Student: The target is EIIAB-Man from an uncultured Clostridium species, possibly a single domain of it: MVSIIIATHGKLAEGLLDSLEFITGMKDNIRTLSLERSMDVTEYGRILSDTVKEMDDLSGVIVFTDLFLASPYNQAVLGYRNIGKDDKYYVVSGVNLPMLIEAVNLRAMGKDISEIVAEAVENGKEGIHNFMGEYGQSLSVS

The starting nanobody, numbered sequentially along its chain, is: QVQLQESGGGLVQAGGSLRLSCAASGNTFGFIPMGWYRQAPGKEREFVAAISWLGSTKYADSVKGRFTISRDNAKNTVYLQMNSLKPEDTAVYYCASIDGEYWGQGTQVTVSS

Here is the predicted structure of the unmutated complex.
Amino acid sequence: MVSIIIATHGKLAEGLLDSLEFITGMKDNIRTLSLERSMDVTEYGRILSDTVKEMDDLSGVIVFTDLFLASPYNQAVLGYRNIGKDDKYYVVSGVNLPMLIEAVNLRAMGKDISEIVAEAVENGKEGIHNFMGEYGQSLSVS
Amino acid sequence: QVQLQESGGGLVQAGGSLRLSCAASGNTFGFIPMGWYRQAPGKEREFVAAISWLGSTKYADSVKGRFTISRDNAKNTVYLQMNSLKPEDTAVYYCASIDGEYWGQGTQVTVSS
Repeated sequence: MVSIIIATHGKLAEGLLDSLEFITGMKDNIRTLSLERSMDVTEYGRILSDTVKEMDDLSGVIVFTDLFLASPYNQAVLGYRNIGKDDKYYVVSGVNLPMLIEAVNLRAMGKDISEIVAEAVENGKEGIHNFMGEYGQSLSVS
Repeated sequence: QVQLQESGGGLVQAGGSLRLSCAASGNTFGFIPMGWYRQAPGKEREFVAAISWLGSTKYADSVKGRFTISRDNAKNTVYLQMNSLKPEDTAVYYCASIDGEYWGQGTQVTVSS
């Protein structure tokens, strides 16, 4: 089973997992790692790398992070260089519920990790709508 | 408690088409993938197709290009459009949640040559 880690500033990771379980019933092989205000970022990175190694059962690991180029993302990328290079470790920024819903759905369908990541990223983007922007744009083309 | 009910099976000539439906009712269990499986007499049940809640699909090689899975989340319904049917497609077709926890009663599809 592909492993999922949600790594964010503060309790966002816990909130995302709570909502994901509420709406899908899926929580297996998903962990959260919150960067707390008092944490040393290097220690956070070490804990994250240890969590990746603990969870990896040869199916691979996806680390979903909150902000591109912020500490959780950067530490996950640094951990890749230490864990070794293969096609079974992925880091994704900008995590949201549509992204996580698709990830657990496709994992349950037995999709391979590269497909899960590609579709999760796409559905994370497609799940974001600005009603007034889209409605007004539709009217202007008529 | 989720209940699944298939419909749309029947007898069809080779080369024909059928559309199966699977309606889900009961307790809301979430935003999960659904699928179709089939079992021919004397054979093991086999995977046919699956669809994520958001619409991503997966197909068995034996049906790829001929079968199309879809879903209407507002109606809690999953469909299987079966085209270019062959005698080898003859089986009982089951709707199920991909985790295997919920199964329908099955609907017979018979393809005559």

Tutor: All the structures and binding changes here come from a computational model, and none is measured.

Student: What happens when the nanobody takes Pro33 to Arg, Ser56 to Ala and Lys58 to Arg?

Tutor: It is far less likely to bind, by the model, so the starting design remains the incumbent, or best so far. There, Pro33 rests against the target's Asn105 and Met109, while Ser56 and Lys58 hydrogen-bond to its Glu102 and Met109 backbone respectively. The variant cannot be placed reliably. Crowding at 33 or the lost hydroxyl at 56 could be responsible.

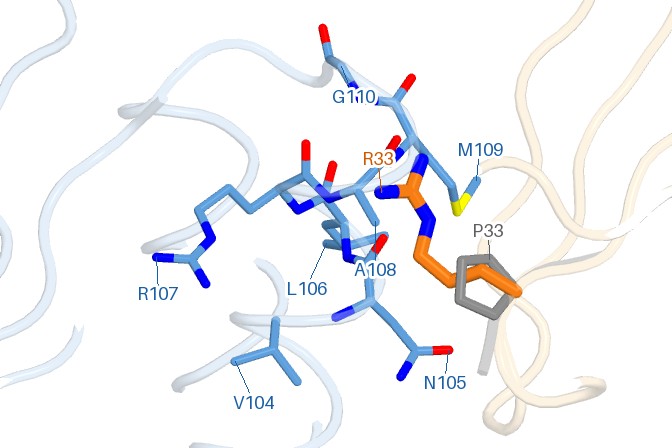
Pro33 to Arg is overlaid on the earlier pose near target Asn105 and Met109, with the old side chain gray, the new one orange and target residues blue. Only one of the repeated predictions is pictured each time, with dashes for its possible hydrogen bonds; the text goes by what most predictions agree on, which may be fewer bonds.

Student: What about Phe29 to Gln?

Tutor: That mutation is computed to be neutral, and the incumbent stays. Neither side chain at this CDR1 position keeps hold of the target, so trading a ring for an amide apparently matters little.

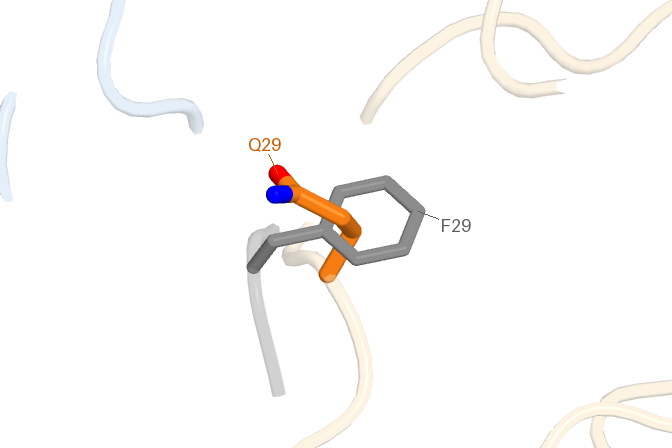
Phe29 to Gln is shown, with no target residue close enough to draw.

Student: And Phe29 to Leu, Gly30 to Ser and Ser52 to Gly?

Tutor: Together they are computed to be strongly unfavorable. Ser52 in CDR2 hydrogen-bonds to the target's Glu102 and lies against its Asn105, whereas positions 29 and 30 make little contact. Removing that hydroxyl is a plausible cause, though the variant has no dependable pose to confirm it.

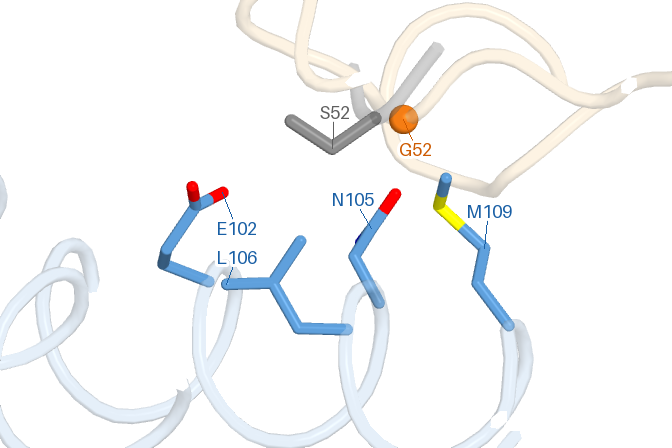
Ser52 to Gly appears beside target Glu102, Asn105, Leu106 and Met109.

Student: How do Pro33 to Gly, Leu54 to Phe and Ser56 to Pro fare?

Tutor: This variant is less likely to bind, by the model. Its placement is uncertain, but glycine removes the ring that meets the target's Asn105 and Met109, and proline removes a hydroxyl bonded to its Glu102. The effect at position 54 cannot be separated from these.

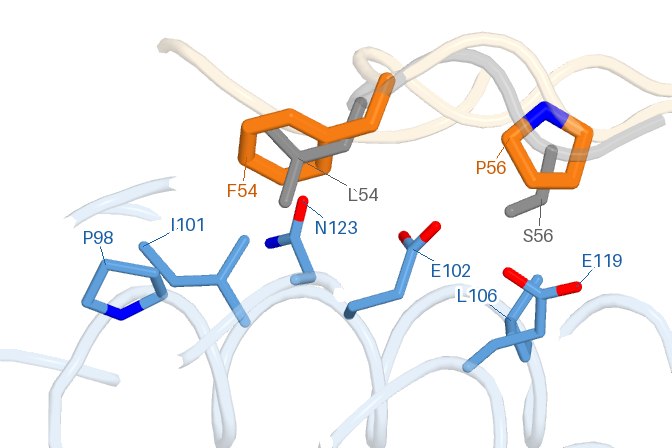
Leu54 to Phe and Ser56 to Pro appear near target Ile101, Glu102 and Asn123.

Student: What comes of Phe31 to Val, Ser56 to Pro and Ile98 to Val?

Tutor: Binding becomes far less likely, by the model, and no clear pose emerges. Phe31 lies against the target's Ile23, and Ile98 against its Met109. Smaller valines may fall short of these nonpolar partners, while Pro56 again lacks the hydroxyl.

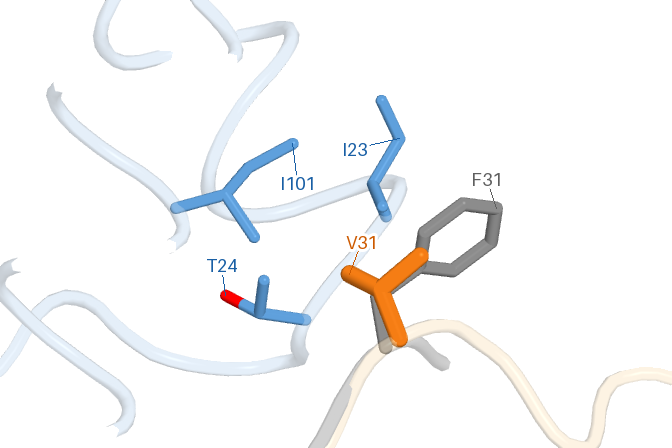
Phe31 to Val is shown with target Ile23, Thr24 and Ile101.

Student: What does Leu54 to Phe do alone?

Tutor: It is computed to be favorable and gives a new incumbent. Leucine touches the target's Glu102 and Asn123, and phenylalanine also reaches its Pro98 and Ile101, so the larger ring probably covers more nonpolar surface. Elsewhere, Ser56 gains a hydrogen bond to target Glu119, and Ile98 slips off target Met109. The earlier loss involving Phe54 thus probably comes from its companion mutations.

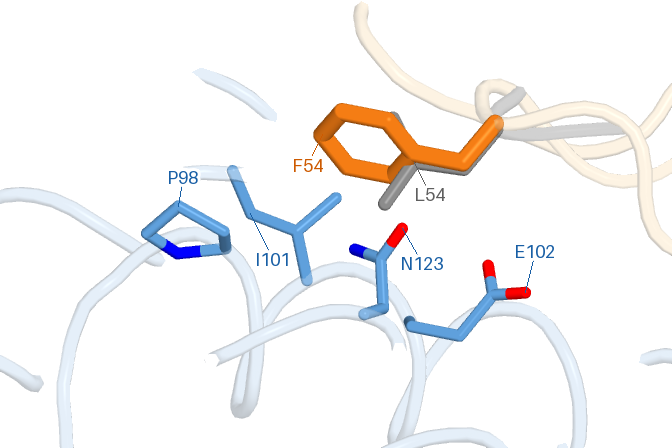
Leu54 to Phe is shown among target Pro98, Ile101, Glu102 and Asn123.

Student: From there, what about Ala50 to Leu, Phe54 to Asn and Thr57 to Ile?

Tutor: The combination is computed to be very unfavorable. Without a trustworthy pose, the reasons are guesses. Polar asparagine may suit the target's Pro98 and Ile101 poorly, and leucine may crowd its Met109, where Ala50 fits. Thr57 bonds to target Lys111 through its own backbone, which isoleucine could also do.

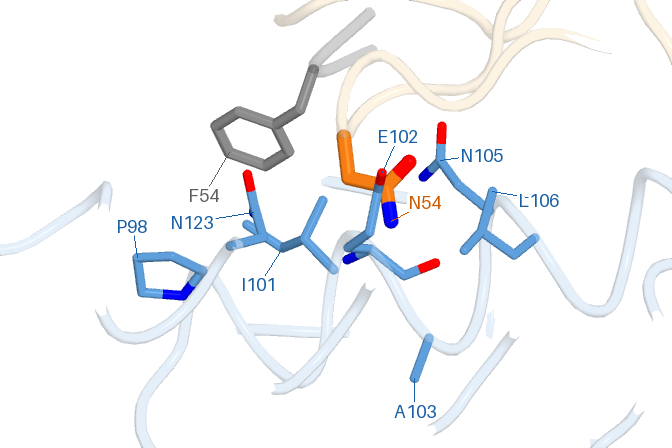
Phe54 to Asn is overlaid on the earlier pose near target Pro98, Ile101 and Asn123.

Student: And Phe31 to Asp, Pro33 to Met and Ile51 to Pro?

Tutor: By the model, these make the nanobody far less likely to bind, with no reliable placement. Aspartate would put a charge where Phe31 meets the target's nonpolar Ile23 and Ile101. Met33 adds bulk, and although Ile51 only grazes target Met109, proline there could distort CDR2.

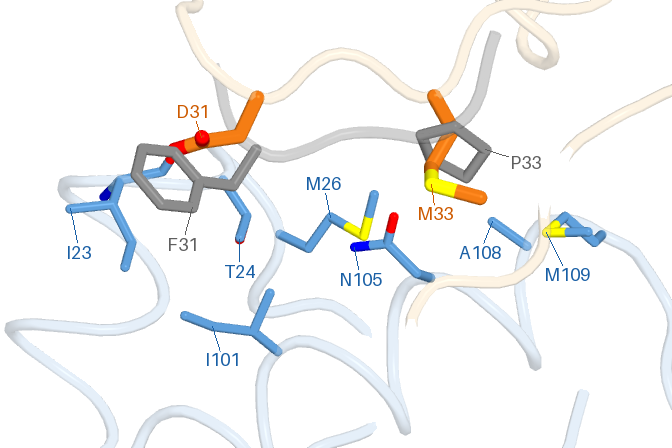
Phe31 to Asp and Pro33 to Met are overlaid on the earlier pose near target Ile23, Ile101 and Met109.

Student: How does Ser56 to Tyr fare?

Tutor: It is computed to be unfavorable. Serine hydrogen-bonds to the target's Glu102 and Glu119. Tyrosine still bonds to Glu119 and leans on target Leu106, but loses Glu102. Its hydroxyl probably sits too far out, and the added packing does not seem to compensate.

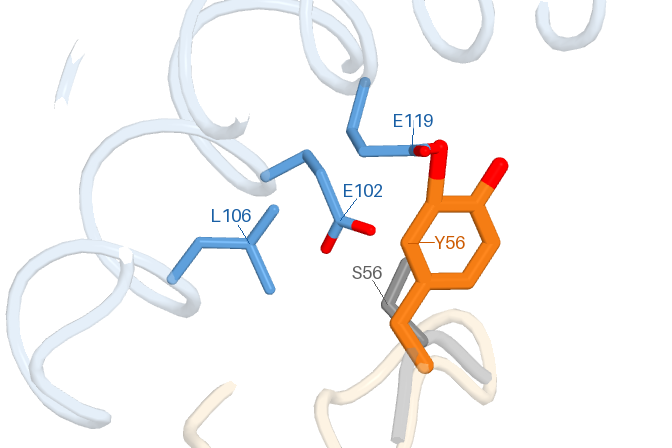
Ser56 to Tyr appears with target Glu102, Leu106 and Glu119.

Student: What about Ser56 to Thr, Ile98 to Leu and Asp99 to Gly?

Tutor: This design is more likely to bind, by the model, and all three mutations join Phe54 in the incumbent. Threonine, a short hydroxyl side chain with an extra methyl, keeps the bond to target Glu102 and touches target Leu106, though the Glu119 bond goes. In CDR3, Leu98 settles against the target's Met109, where isoleucine only brushes its Ala108. Position 99 has no lasting contact either way. The trial does not show which mutation earns the gain.

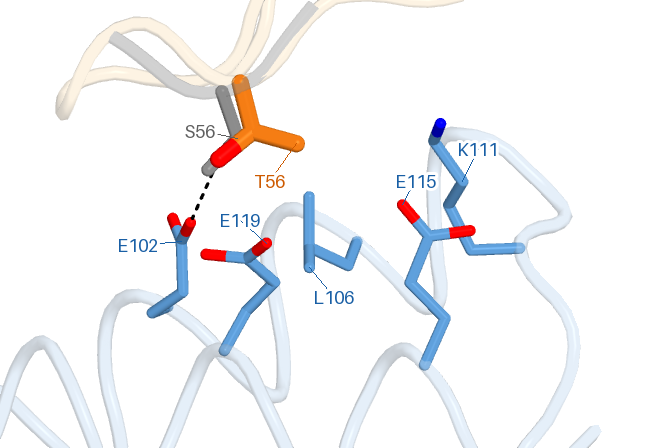
Ser56 to Thr is shown near target Glu102, Leu106 and Glu119.

Student: What does Phe29 to Tyr do?

Tutor: Binding is about as likely as before, by the model, so Phe29 stays. Neither ring makes a persistent contact, leaving the added hydroxyl without a steady partner on the target.

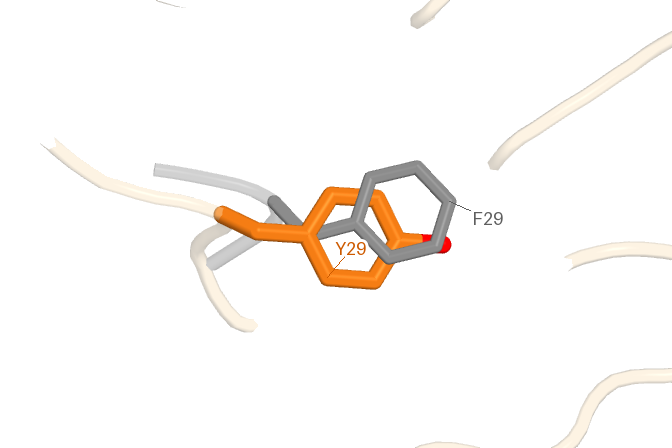
Phe29 to Tyr is shown, with no target residue within drawing range.

Student: And Trp53 to Thr, Thr56 to Ile and Leu98 to Ile?

Tutor: They are computed to be strongly unfavorable, and the pose becomes uncertain. Ile56 has no hydroxyl for the target's Glu102, and Ile98 may let go of its Met109. Trp53 bonds to target Asn105 through its own backbone, so threonine might act there by reshaping the loop.

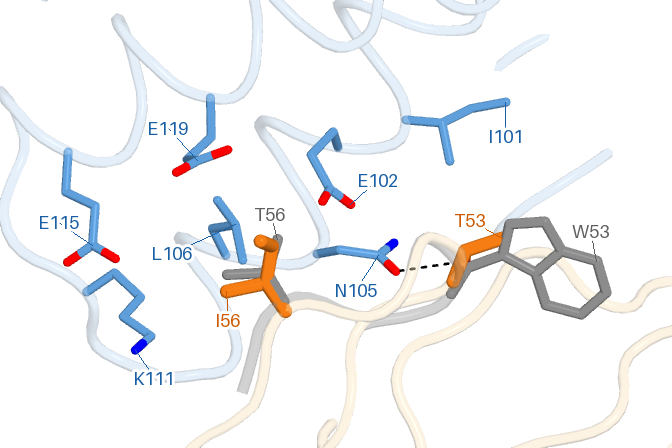
Thr56 to Ile and Trp53 to Thr appear near target Glu102, Asn105 and Leu106.

Student: What happens with Pro33 to Ala, Phe54 to Leu and Thr56 to Ser?

Tutor: The result is far less likely to bind, by the model. Ala33 gains a backbone hydrogen bond to the target's Asn105 but loses its Met26. Leu54 gives up target Pro98 and Ile101. Ser56 leaves the target's Glu102 and Leu106 and bonds to its Lys111 and Glu119. The new hydrogen bonds apparently cannot replace what these smaller side chains surrender.

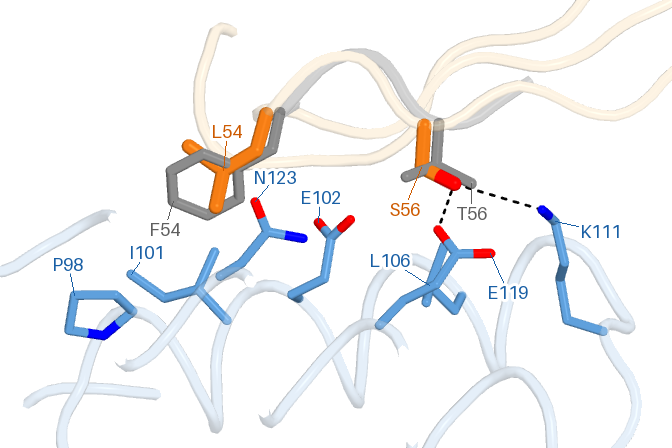
Thr56 to Ser and Phe54 to Leu appear with target Pro98, Ile101, Glu102, Lys111 and Glu119.

Student: How about Phe29 to Tyr, Trp53 to Phe and Gly100 to Leu?

Tutor: The set is computed to be favorable and passes into the incumbent. Tyr29 now lies along the target's Phe22, Ile23, Thr24 and Gly25, where a helix runs into a loop. Phe53 keeps the backbone bond to target Asn105, and Leu100 skims target Thr24, Gly25 and Met26. Since Tyr29 alone is neutral, one or both of the other mutations may help bring its ring onto this surface.

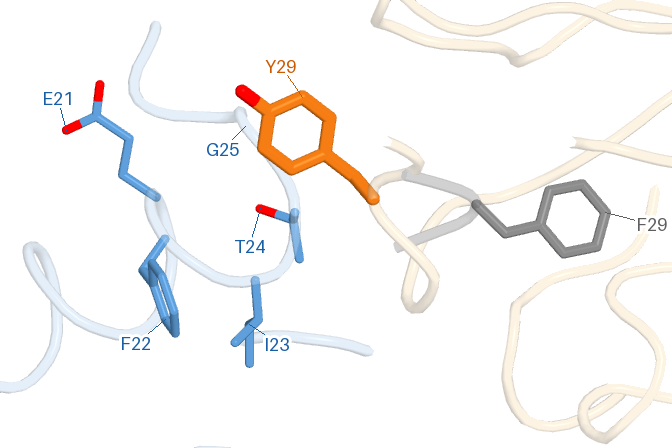
Phe29 to Tyr is shown beside target Glu21 through Gly25, with the old binder overlaid on the new pose.

Student: What does Gly30 to Ser change?

Tutor: It is computed to be neutral and is not kept. Either residue only grazes the target's Ile23, so the small side chain seems to have little to do.

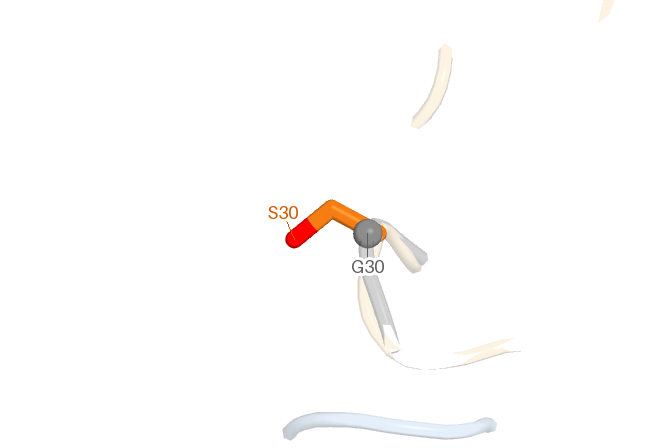
Gly30 to Ser is shown, with no target residue near enough to draw.

Student: And the nanobody's Glu101 to Asp?

Tutor: The model finds binding about equally likely, and the incumbent stands. Neither acid at this CDR3 position holds a contact with the target. Tyr29 loses touch with target Ile23, at no evident cost.

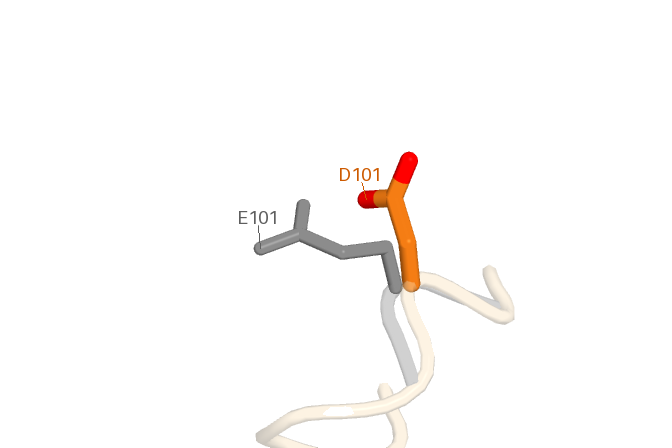
Glu101 to Asp appears with no target residue close enough to include.

Student: What comes of Tyr29 to Asn, Pro33 to Ile and Thr57 to Asn?

Tutor: This trial is computed to be very unfavorable and yields no convincing pose. Asn29 lacks the ring that covers target Phe22 through Gly25, and branched isoleucine may fit poorly where Pro33 sits among target Met26, Asn105 and Met109. Thr57's backbone bond gives no clear clue to its share of the loss.

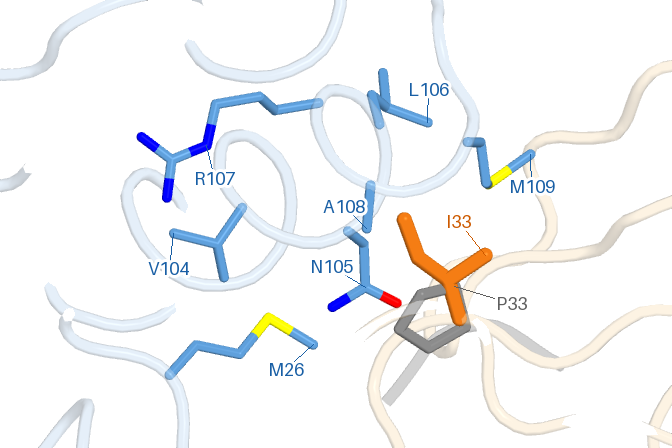
Pro33 to Ile is overlaid on the earlier pose near target Met26, Asn105 and Met109.

Student: What about Tyr29 to Trp, Thr56 to Ala and Leu98 to Met?

Tutor: They leave the nanobody less likely to bind, by the model. Trp29 keeps the target's Ile23 and Thr24 but loses its Phe22 and Gly25. Ala56 cannot make the side-chain bond to target Glu102, and Met98 touches target Ala108 but no longer Met109. Lys58 also comes away from target Lys111. Any of these losses could contribute.

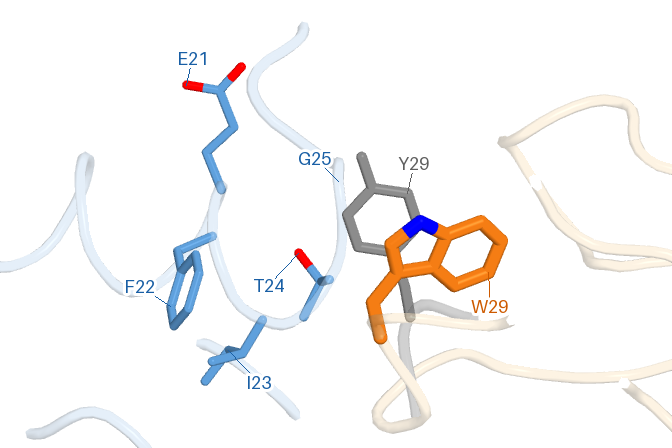
Tyr29 to Trp appears beside target Glu21 through Gly25.

Student: Which design is best overall?

Tutor: It is the incumbent carrying Phe29 to Tyr, Trp53 to Phe, Leu54 to Phe, Ser56 to Thr, Ile98 to Leu, Asp99 to Gly and Gly100 to Leu. By the model, it is far more likely to bind than the starting nanobody, and its interface is predicted with moderate confidence.

Its sequence is: QVQLQESGGGLVQAGGSLRLSCAASGNTYGFIPMGWYRQAPGKEREFVAAISFFGTTKYADSVKGRFTISRDNAKNTVYLQMNSLKPEDTAVYYCASLGLEYWGQGTQVTVSS

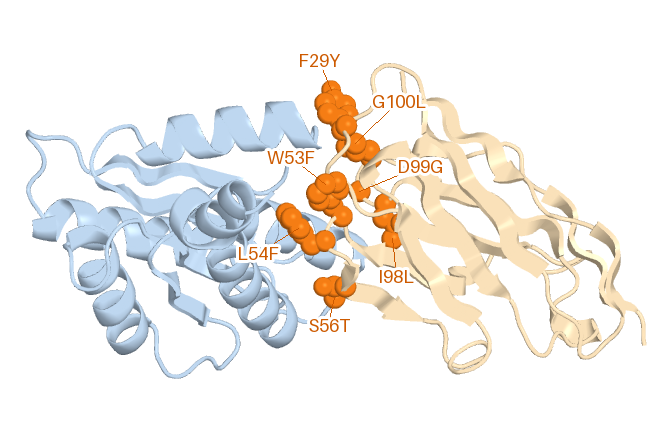
The whole final complex shows the target in pale blue, the binder in pale orange and side chains that differ from the start as orange spheres.

Student: So what does this target want from a binder?

Tutor: The predictions favor nonpolar packing around a few hydrogen bonds, mostly from CDR1 and CDR2. The clearest preference is phenylalanine at binder position 54, covering the target's Pro98 and Ile101. Short hydroxyl side chains at 52 and 56 appear to suit its Glu102, with Thr56 also touching its Leu106.

On the weaker evidence of combined mutations, the predictions favor Tyr29 and Phe31 around target Ile23, and Pro33, Ala50 and Leu98 around target Met109. The binder's backbone bonds to target Asn105 at 31 and 53 and to target Lys111 at 57, while Lys58 bonds to the backbone of target Met109 and Gly110.

The predictions argue against removing the hydroxyls at 52 and 56, placing a long side chain at 56, or giving up the rings at 31 and 54. Every variant replacing Pro33 also does worse, though none changes it alone. Conservative swaps at binder positions 30 and 101, which scarcely meet the target, are computed to make little difference.